# Editing a minibinder against a bacterial TIR domain protein

The target was a TIR domain-containing protein from a Leptospiraceae bacterium, and the sequence used may represent only one domain of it.

Target sequence: MEEEKVPKTFISYSWDSEEHKEKMLQLAESLREAGVDCALDQFETSPEEGWAKWMINQVNEADYVLMVCTETYHRRATGHEEEGKGKGVTWEGAVITNLVYNSNSKNNKFIPVLFNIEDQKYIPIFLGSNTFYVLNKFDFEDNGYERCYRHITQQPEVVKKPLGKKIILPKRK

The site was mostly helical. On the target, it comprised one stretch from E49 to N60 and another from V89 to N102, with hydrophobic side chains such as I56, W91, V95 and L99 lying among polar ones. The binder was a helical miniprotein of 64 residues that met this surface through its first and third helices and nearby loops.

Starting design: QLSEARYDVITNFAQLMEGELSAEEAERFARSLENSPELSEYYERKFGPFRDEFKAALDRARRR

Here is the predicted structure of the unmutated complex.
């Protein structure tokens, strides 16, 4: 019997609205039901190590971090709308952005997640080349959710075949 | 290396701002910035907008 490692995932998001917070809970719960050990601040009452240390530990320990990119998330992380010269930035947003930027992790650990394709512009620039997913629903009827799940669980849709032997071609004249 | 020192700046800053550092730890962090022009420059570039909050958090930690 083969023992499979349970994937660990952390959801990094901003508290845009009560509806948004409820959506994050639904996403985390759907992933946990599907066998992903998904961490969310809403599952914690008061971490013994404190909220800052707890978040740092989640980012370090996770196999993948889902970064839910919205206008609010982007503003709090970078503080720059075109005219907002530092307005709206929070120290919490700056911390998560710099933790991600200064991680020596593989590029595919930090996964931008969107609920609307229009929010692609809110993906932080240094993650702009990362594969991202648009989630319309939190089940496998949604292609975005399925692809995100395949990423987190390392279940690529197309399996890379083993390398074949080199074909020796005849010499030409 | 350098990325480790920068990582420590980020994590100490976050813990200071949440009130998670002791007075001794907060003072050690402050001294580490003061004693390294490179780390001080890095801190200002990334967290400079929060200077007032940083000073308030340091003052709170020092009063423990």
């Amino acid at each position: 019997m083969e023992e499979e490692k349970v994937p660990k995932t952390f959801i990094s998001y901003s508290w845009d609205s009560e509806e948004h917070k409820e959506k994050m809970l639904q996403l985390a719960e759907s992933l946990r039901e599907a066998g992903v050990d998904c961490a969310l601040d809403q599952f914690e009452t008061s971490p013994e190590e404190g909220w800052a240390k707890w978040m740092i530990n989640q980012v370090n320990e996770a196999d993948y971090v889902l970064m839910v990119c919205t206008e609010t998330y982007h503003r709090r992380a970078t503080g720059h709308e075109e005219e907002g010269k530092g307005k709206g930035v929070t120290w919490e947003g700056a911390v998560i952005t710099n933790l991600v930027y200064n991680s020596n992790s593989k590029n595919n650990k930090f996964i931008p997640v969107l609920f609307n394709i229009e929010d692609q512009k809110y993906i932080p620039i240094f993650l702009g080349s990362n594969t991202f997913y648009v989630l319309n629903k939190f089940d496998f009827e949604d292609n975005g959710y399925e692809r995100c799940y395949r990423h987190i669980t390392q279940q690529p849709e197309v399996v890379k075949k083993p390398l074949g032997k080199k074909i020796i071609l005849p010499k030409r004249k | 290396q350098l990325s480790e020192a920068r990582y420590d700046v980020i994590t100490n800053f976050a813990q200071l701002m949440e009130g998670e550092l002791s007075a001794e730890e907060a003072e050690r962090f402050a001294r580490s910035l003061e004693n390294s022009p490179e780390l001080s420059e890095y801190y200002e570039r990334k967290f400079g907008p929060f200077r007032d909050e940083f000073k308030a958090a340091l003052d709170r930690a020092r009063r423990r």

All structures and changes in binding described here were computed, and none was measured. Each trial edited the working design, meaning the best so far, and was compared with it. Edits always refer to the binder.

## Trial 1: F13V and Y42I

Together, F13V and Y42I were predicted to be harmful. F13, on the first helix, had rested against target W91 and V95, while Y42, on the third, had hydrogen-bonded to target N102. The edits removed both rings and a hydroxyl. The variant could not be placed reliably on the target, leaving the responsibility of each edit unclear.

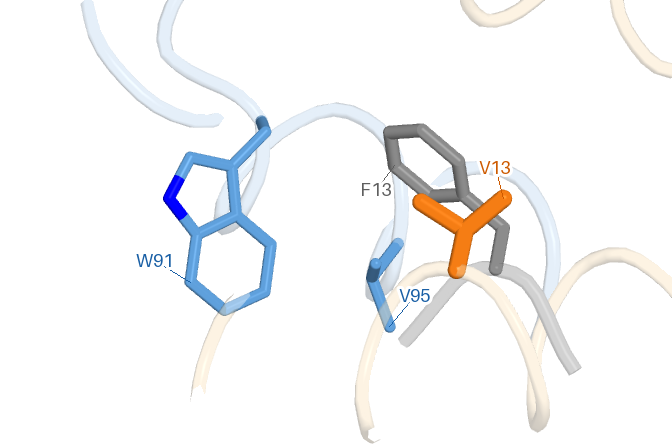
F13V beside target W91 and V95, with the old side chain in gray, the new one in orange and target residues in blue. Only one of the repeated predictions is pictured each time, with dashes for its possible hydrogen bonds; only those that persist from model to model count as bonds in the text.

## Trial 2: K46S

K46S was predicted to be helpful and entered the working design. On the third helix, the lysine had simply leaned against target N98, whereas serine formed a hydrogen bond with it, as did binder Y42. A short hydroxyl side chain may suit this amide better than a long, charged one. The gain came despite other losses, including the hydrogen bond from binder Y7 to target N60.

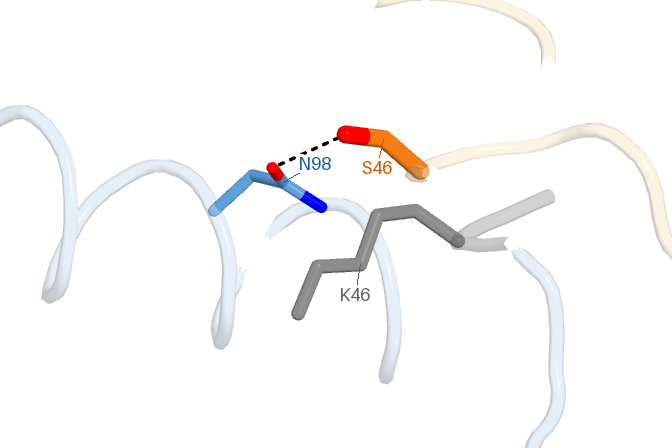
K46S beside target N98.

## Trial 3: Y7A and T11L

Y7A with T11L was predicted to be harmless, but offered no advantage and was not kept. On the first helix, alanine gave up the tyrosine's contact with target L99 and only grazed N102. Leucine preserved the threonine's contact with target K53 and also reached I56. Added hydrophobic contact at position 11 may have offset the loss at position 7.

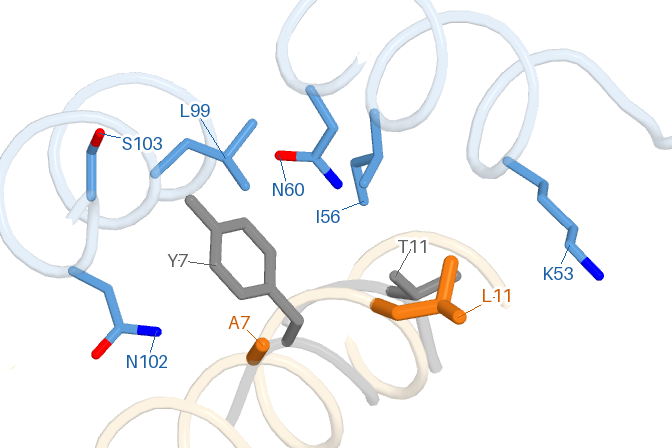
Y7A and T11L near target K53, I56, N60, L99 and N102.

## Trial 4: I10L and P49G

The prediction for I10L with P49G was harmful. I10, on the first helix, had lain against target N98 and L99, and leucine extended this to I56 and V95. However, binder A14 lost contact with target V95, and binder E20 with target A52, so the differently branched side chain may have shifted the helix. Loop position 49 made no consistent contact as either proline or glycine.

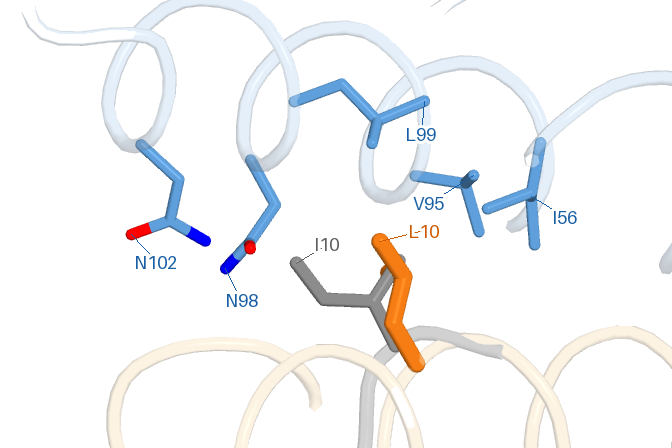
I10L among target I56, V95, N98, L99 and N102.

## Trial 5: I10Q

On its own, I10Q was predicted to be very harmful, and no trustworthy complex emerged. A polar amide had replaced the hydrocarbon lying against target N98 and L99. Burying that amide beside a leucine would probably be costly, which suggested that position 10 needed a nonpolar side chain.

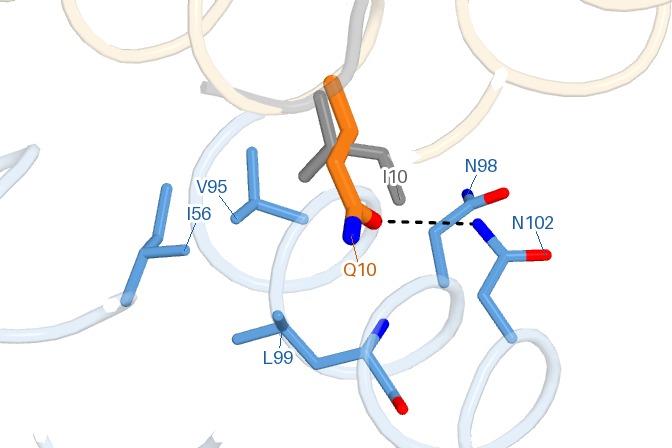
I10Q among target I56, V95, N98, L99 and N102.

## Trial 6: E53N

E53N was predicted to be harmful. Neither side chain at this position on the fourth helix engaged the target consistently, and binder T11 even gained contact with target I56. The contacts did not explain the result, although asparagine generally supports helices less well than glutamate.

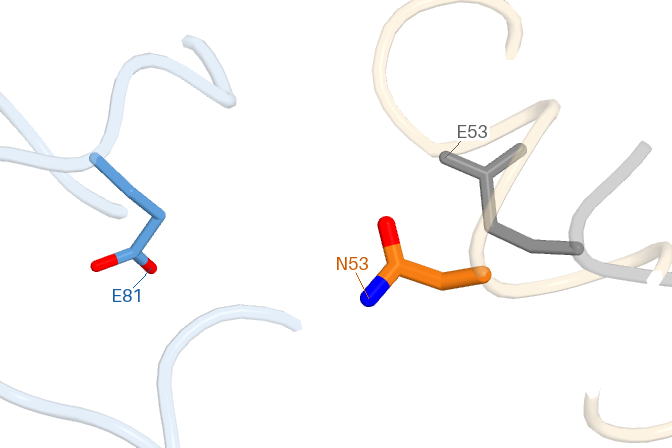
E53N with target E81.

## Trial 7: Q1S and F50H

Combining Q1S and F50H was predicted to be harmless, and the working design stayed as it was. The terminal residue remained clear of the target. F50, in a loop, had covered target V89, T90, W91 and A94. Histidine kept T90 and W91, lost A94 and hydrogen-bonded to the backbone of V89, so a polar ring may have traded some packing for a comparable polar interaction.

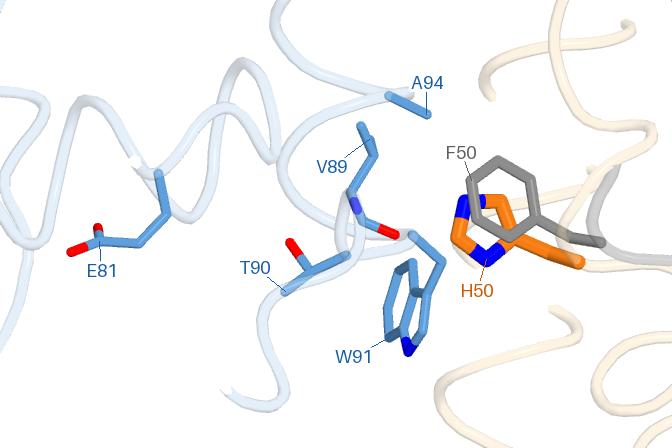
F50H near target V89, T90, W91 and A94.

## Trial 8: A14Q

A strongly harmful effect was predicted for A14Q. Alanine on the first helix had touched target V95, and glutamine reached A52 and I56 as well. These extra neighbors were all nonpolar and offered the amide no side-chain partner. The likely problem was a larger, polar group in a close hydrophobic space.

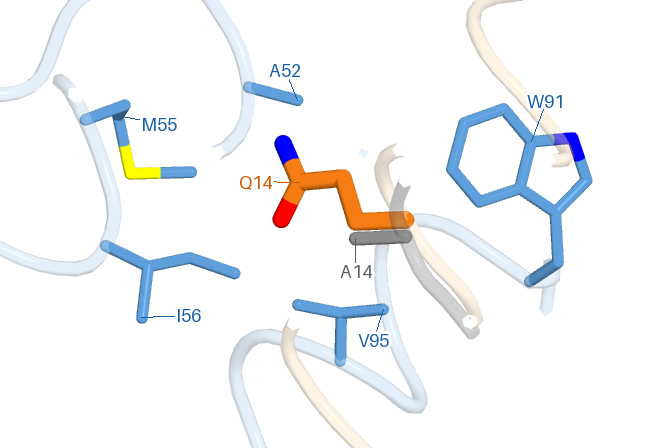
A14Q among target A52, M55, I56, W91 and V95.

## Trial 9: Y7A and I10L

When paired, Y7A and I10L were predicted to be harmful. Alanine lost the tyrosine's contact with target L99, while leucine touched N98 and L99 just as isoleucine had. Both variants containing I10L had now fared worse, hinting that side-chain shape mattered, although this edit was never tested alone.

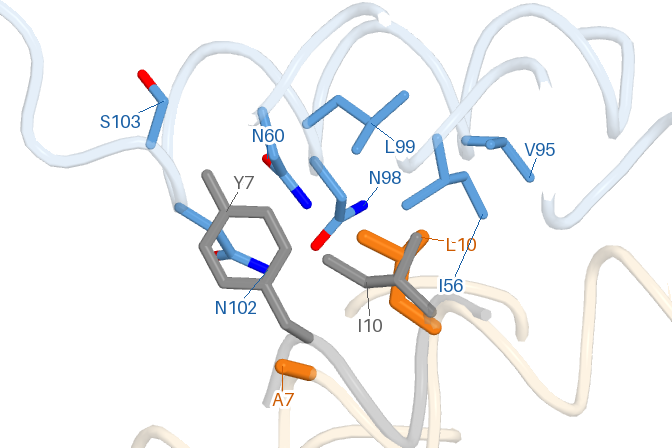
I10L and Y7A near target I56, N60, V95, N98, L99 and N102.

## Trial 10: E20D and F50M

E20D with F50M was predicted to be harmful. From its loop, E20 had touched target G50 and A52 and hydrogen-bonded to the backbone of W51 and A52. Aspartate only brushed these residues, apparently being too short to hold the bonds despite having the same charge. Methionine at position 50 retained target V89, T90 and W91 but lost A94, so either edit could have contributed.

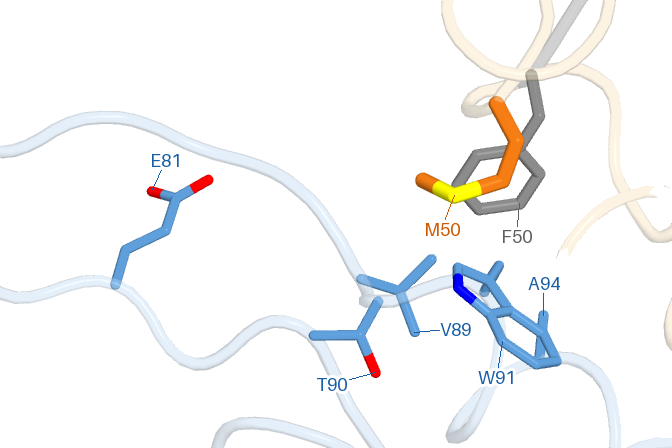
F50M near target V89, T90, W91 and A94.

## Trial 11: I10V and F13V

The double valine edit, I10V and F13V, was predicted to be harmful. Position 10 kept target L99 and exchanged N98 for V95. Position 13 lost target W91 and scarcely reached V95, and binder F47 lost target N98. Both replacements were hydrophobic, but together they probably left too little bulk to fill the interface.

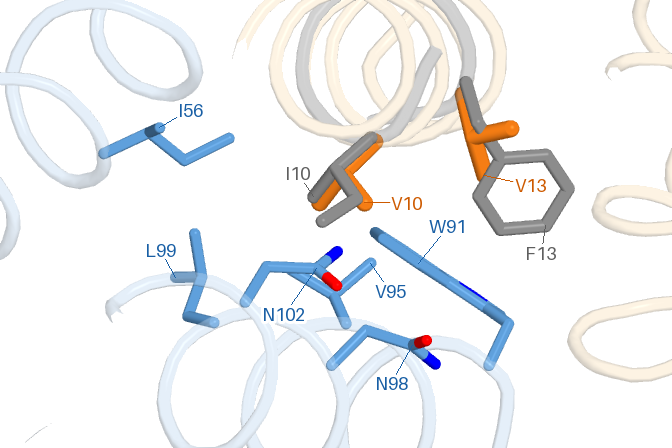
I10V and F13V near target I56, W91, V95, N98, L99 and N102.

## Trial 12: M17W and F47W

Introducing M17W and F47W was predicted to be very harmful. M17, on the first helix, had met target W91, and F47, on the third, had lain across A94, V95 and N98. The larger indole rings may have crowded these spaces, but without a dependable model of the complex this remained conjecture.

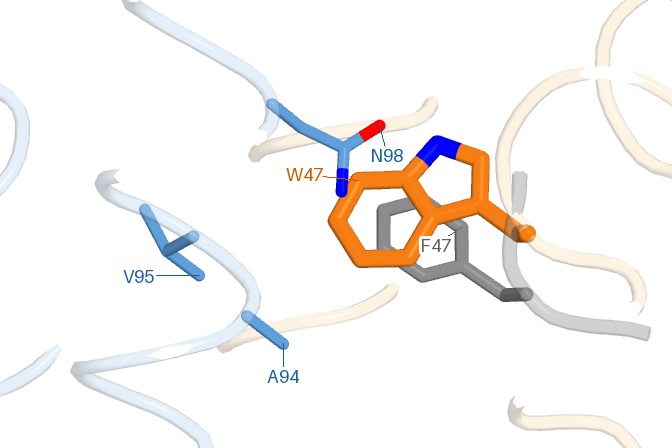
F47W beside target A94, V95 and N98.

## Trial 13: Y7F and E18A

Y7F and E18A were predicted to be helpful, and both were carried forward. Phenylalanine kept target L99 and added I56 and N60, perhaps settling more readily without the hydroxyl. Further along the first helix, E18 had touched target A52 and W91 but stood near the negatively charged E92. Alanine sacrificed most of that contact while removing a likely repulsion. Binder S3 also gained a hydrogen bond to target N104. Neither edit could be credited separately.

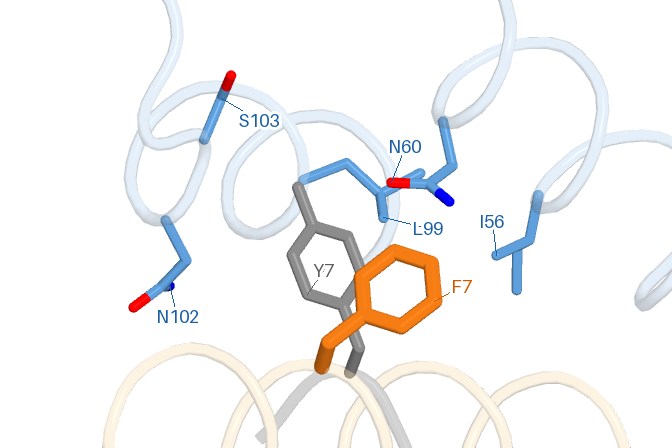
Y7F near target I56, N60, L99, N102 and S103.

## Trial 14: S3N and A18I

For S3N with A18I, the predicted effect was harmful. Near the start of the first helix, asparagine lost the serine's hydrogen bond to target N104. Isoleucine made fuller contact with target A52 and W91 than alanine had, but binder F7 moved from target I56 and N60 toward N102 and S103. The edits may thus have displaced the helix.

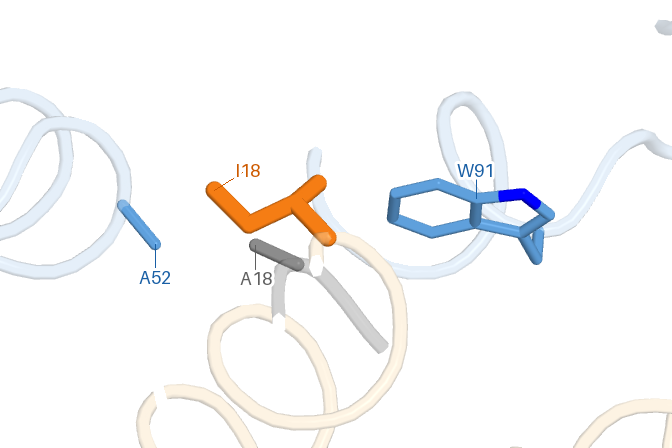
A18I beside target A52 and W91.

## Trial 15: Y42T and F47A

Y42T with F47A was predicted to be severely harmful, and the binder's placement became uncertain. Y42 had hydrogen-bonded to target N98 and N102, while F47 had covered A94, V95 and N98. Threonine retained a hydroxyl with much less reach, and alanine had no ring, so the third helix probably lost much of its hold.

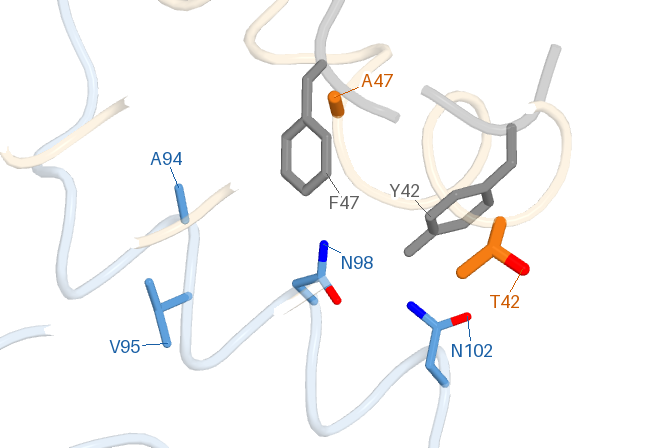
F47A and Y42T near target A94, V95, N98 and N102.

## Trial 16: Q1S and P49G

Q1S together with P49G was predicted to be helpful, and both edits were retained. Neither position touched the target consistently, before or after. Binder S3 exchanged its hydrogen bond to target N104 for a backbone bond to N102, while binder R6 and Y42 lost theirs to N102. These changes did not account for the gain. Glycine may have relaxed the loop beside binder F50, but each edit had earlier appeared in a pair that brought no improvement.

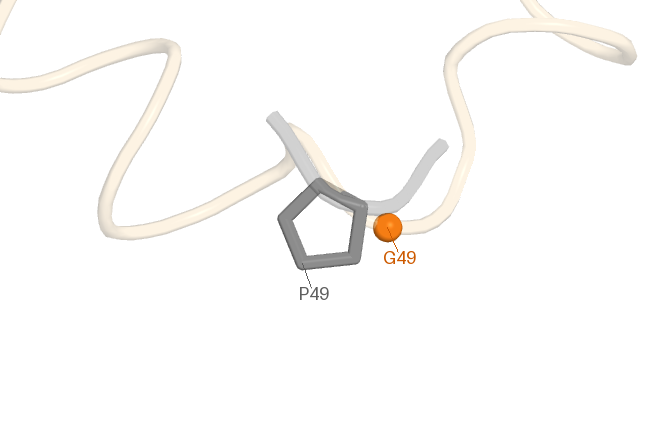
P49G, with no target residue close enough to be drawn.

## The final design

The best design overall came from trial 16 and carried Q1S, Y7F, E18A, K46S and P49G. It was predicted to bind far better than the starting design, and its interface was modelled with confidence.

Final design: SLSEARFDVITNFAQLMAGELSAEEAERFARSLENSPELSEYYERSFGGFRDEFKAALDRARRR

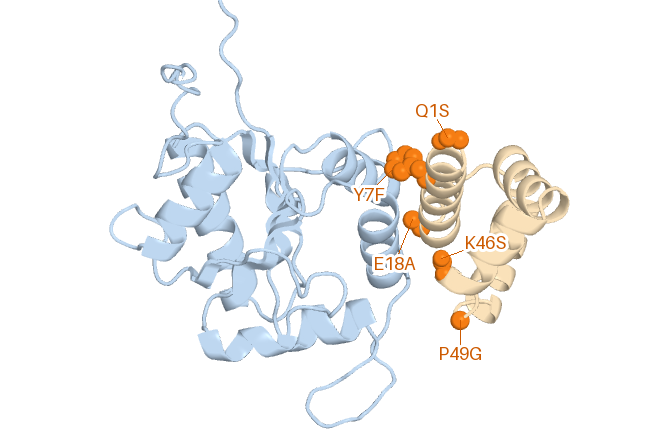
The final complex, with the target in pale blue, the binder in pale orange and side chains that differ from the start as orange spheres.

## What the target wants from a binder

The predictions favored a closely fitted hydrophobic face on the first helix, with binder F7, I10, F13, A14 and M17 covering target I56, W91, V95 and L99. Binder F47 and F50 extended this face across target V89 to N98. The clearest preferences, each from an isolated edit, were for isoleucine over glutamine at position 10, alanine over glutamine at 14, and serine over lysine at 46.

Around that core, the favored designs had hydroxyls at binder positions 42 and 46 to meet target N98, a glutamate at 20 long enough to reach the backbone of target W51 to K53, and a small, uncharged residue at 18 near target E92. Leucine at 11 and histidine at 50 appeared tolerable in the pairs tested.

The predictions argued against polar amides in the hydrophobic core and, less directly because the edits were paired, against shrinking F13, Y42 or F47, reshaping I10, or placing tryptophan at both 17 and 47. Side chains that suited their surroundings were favored over those that merely touched more of the target.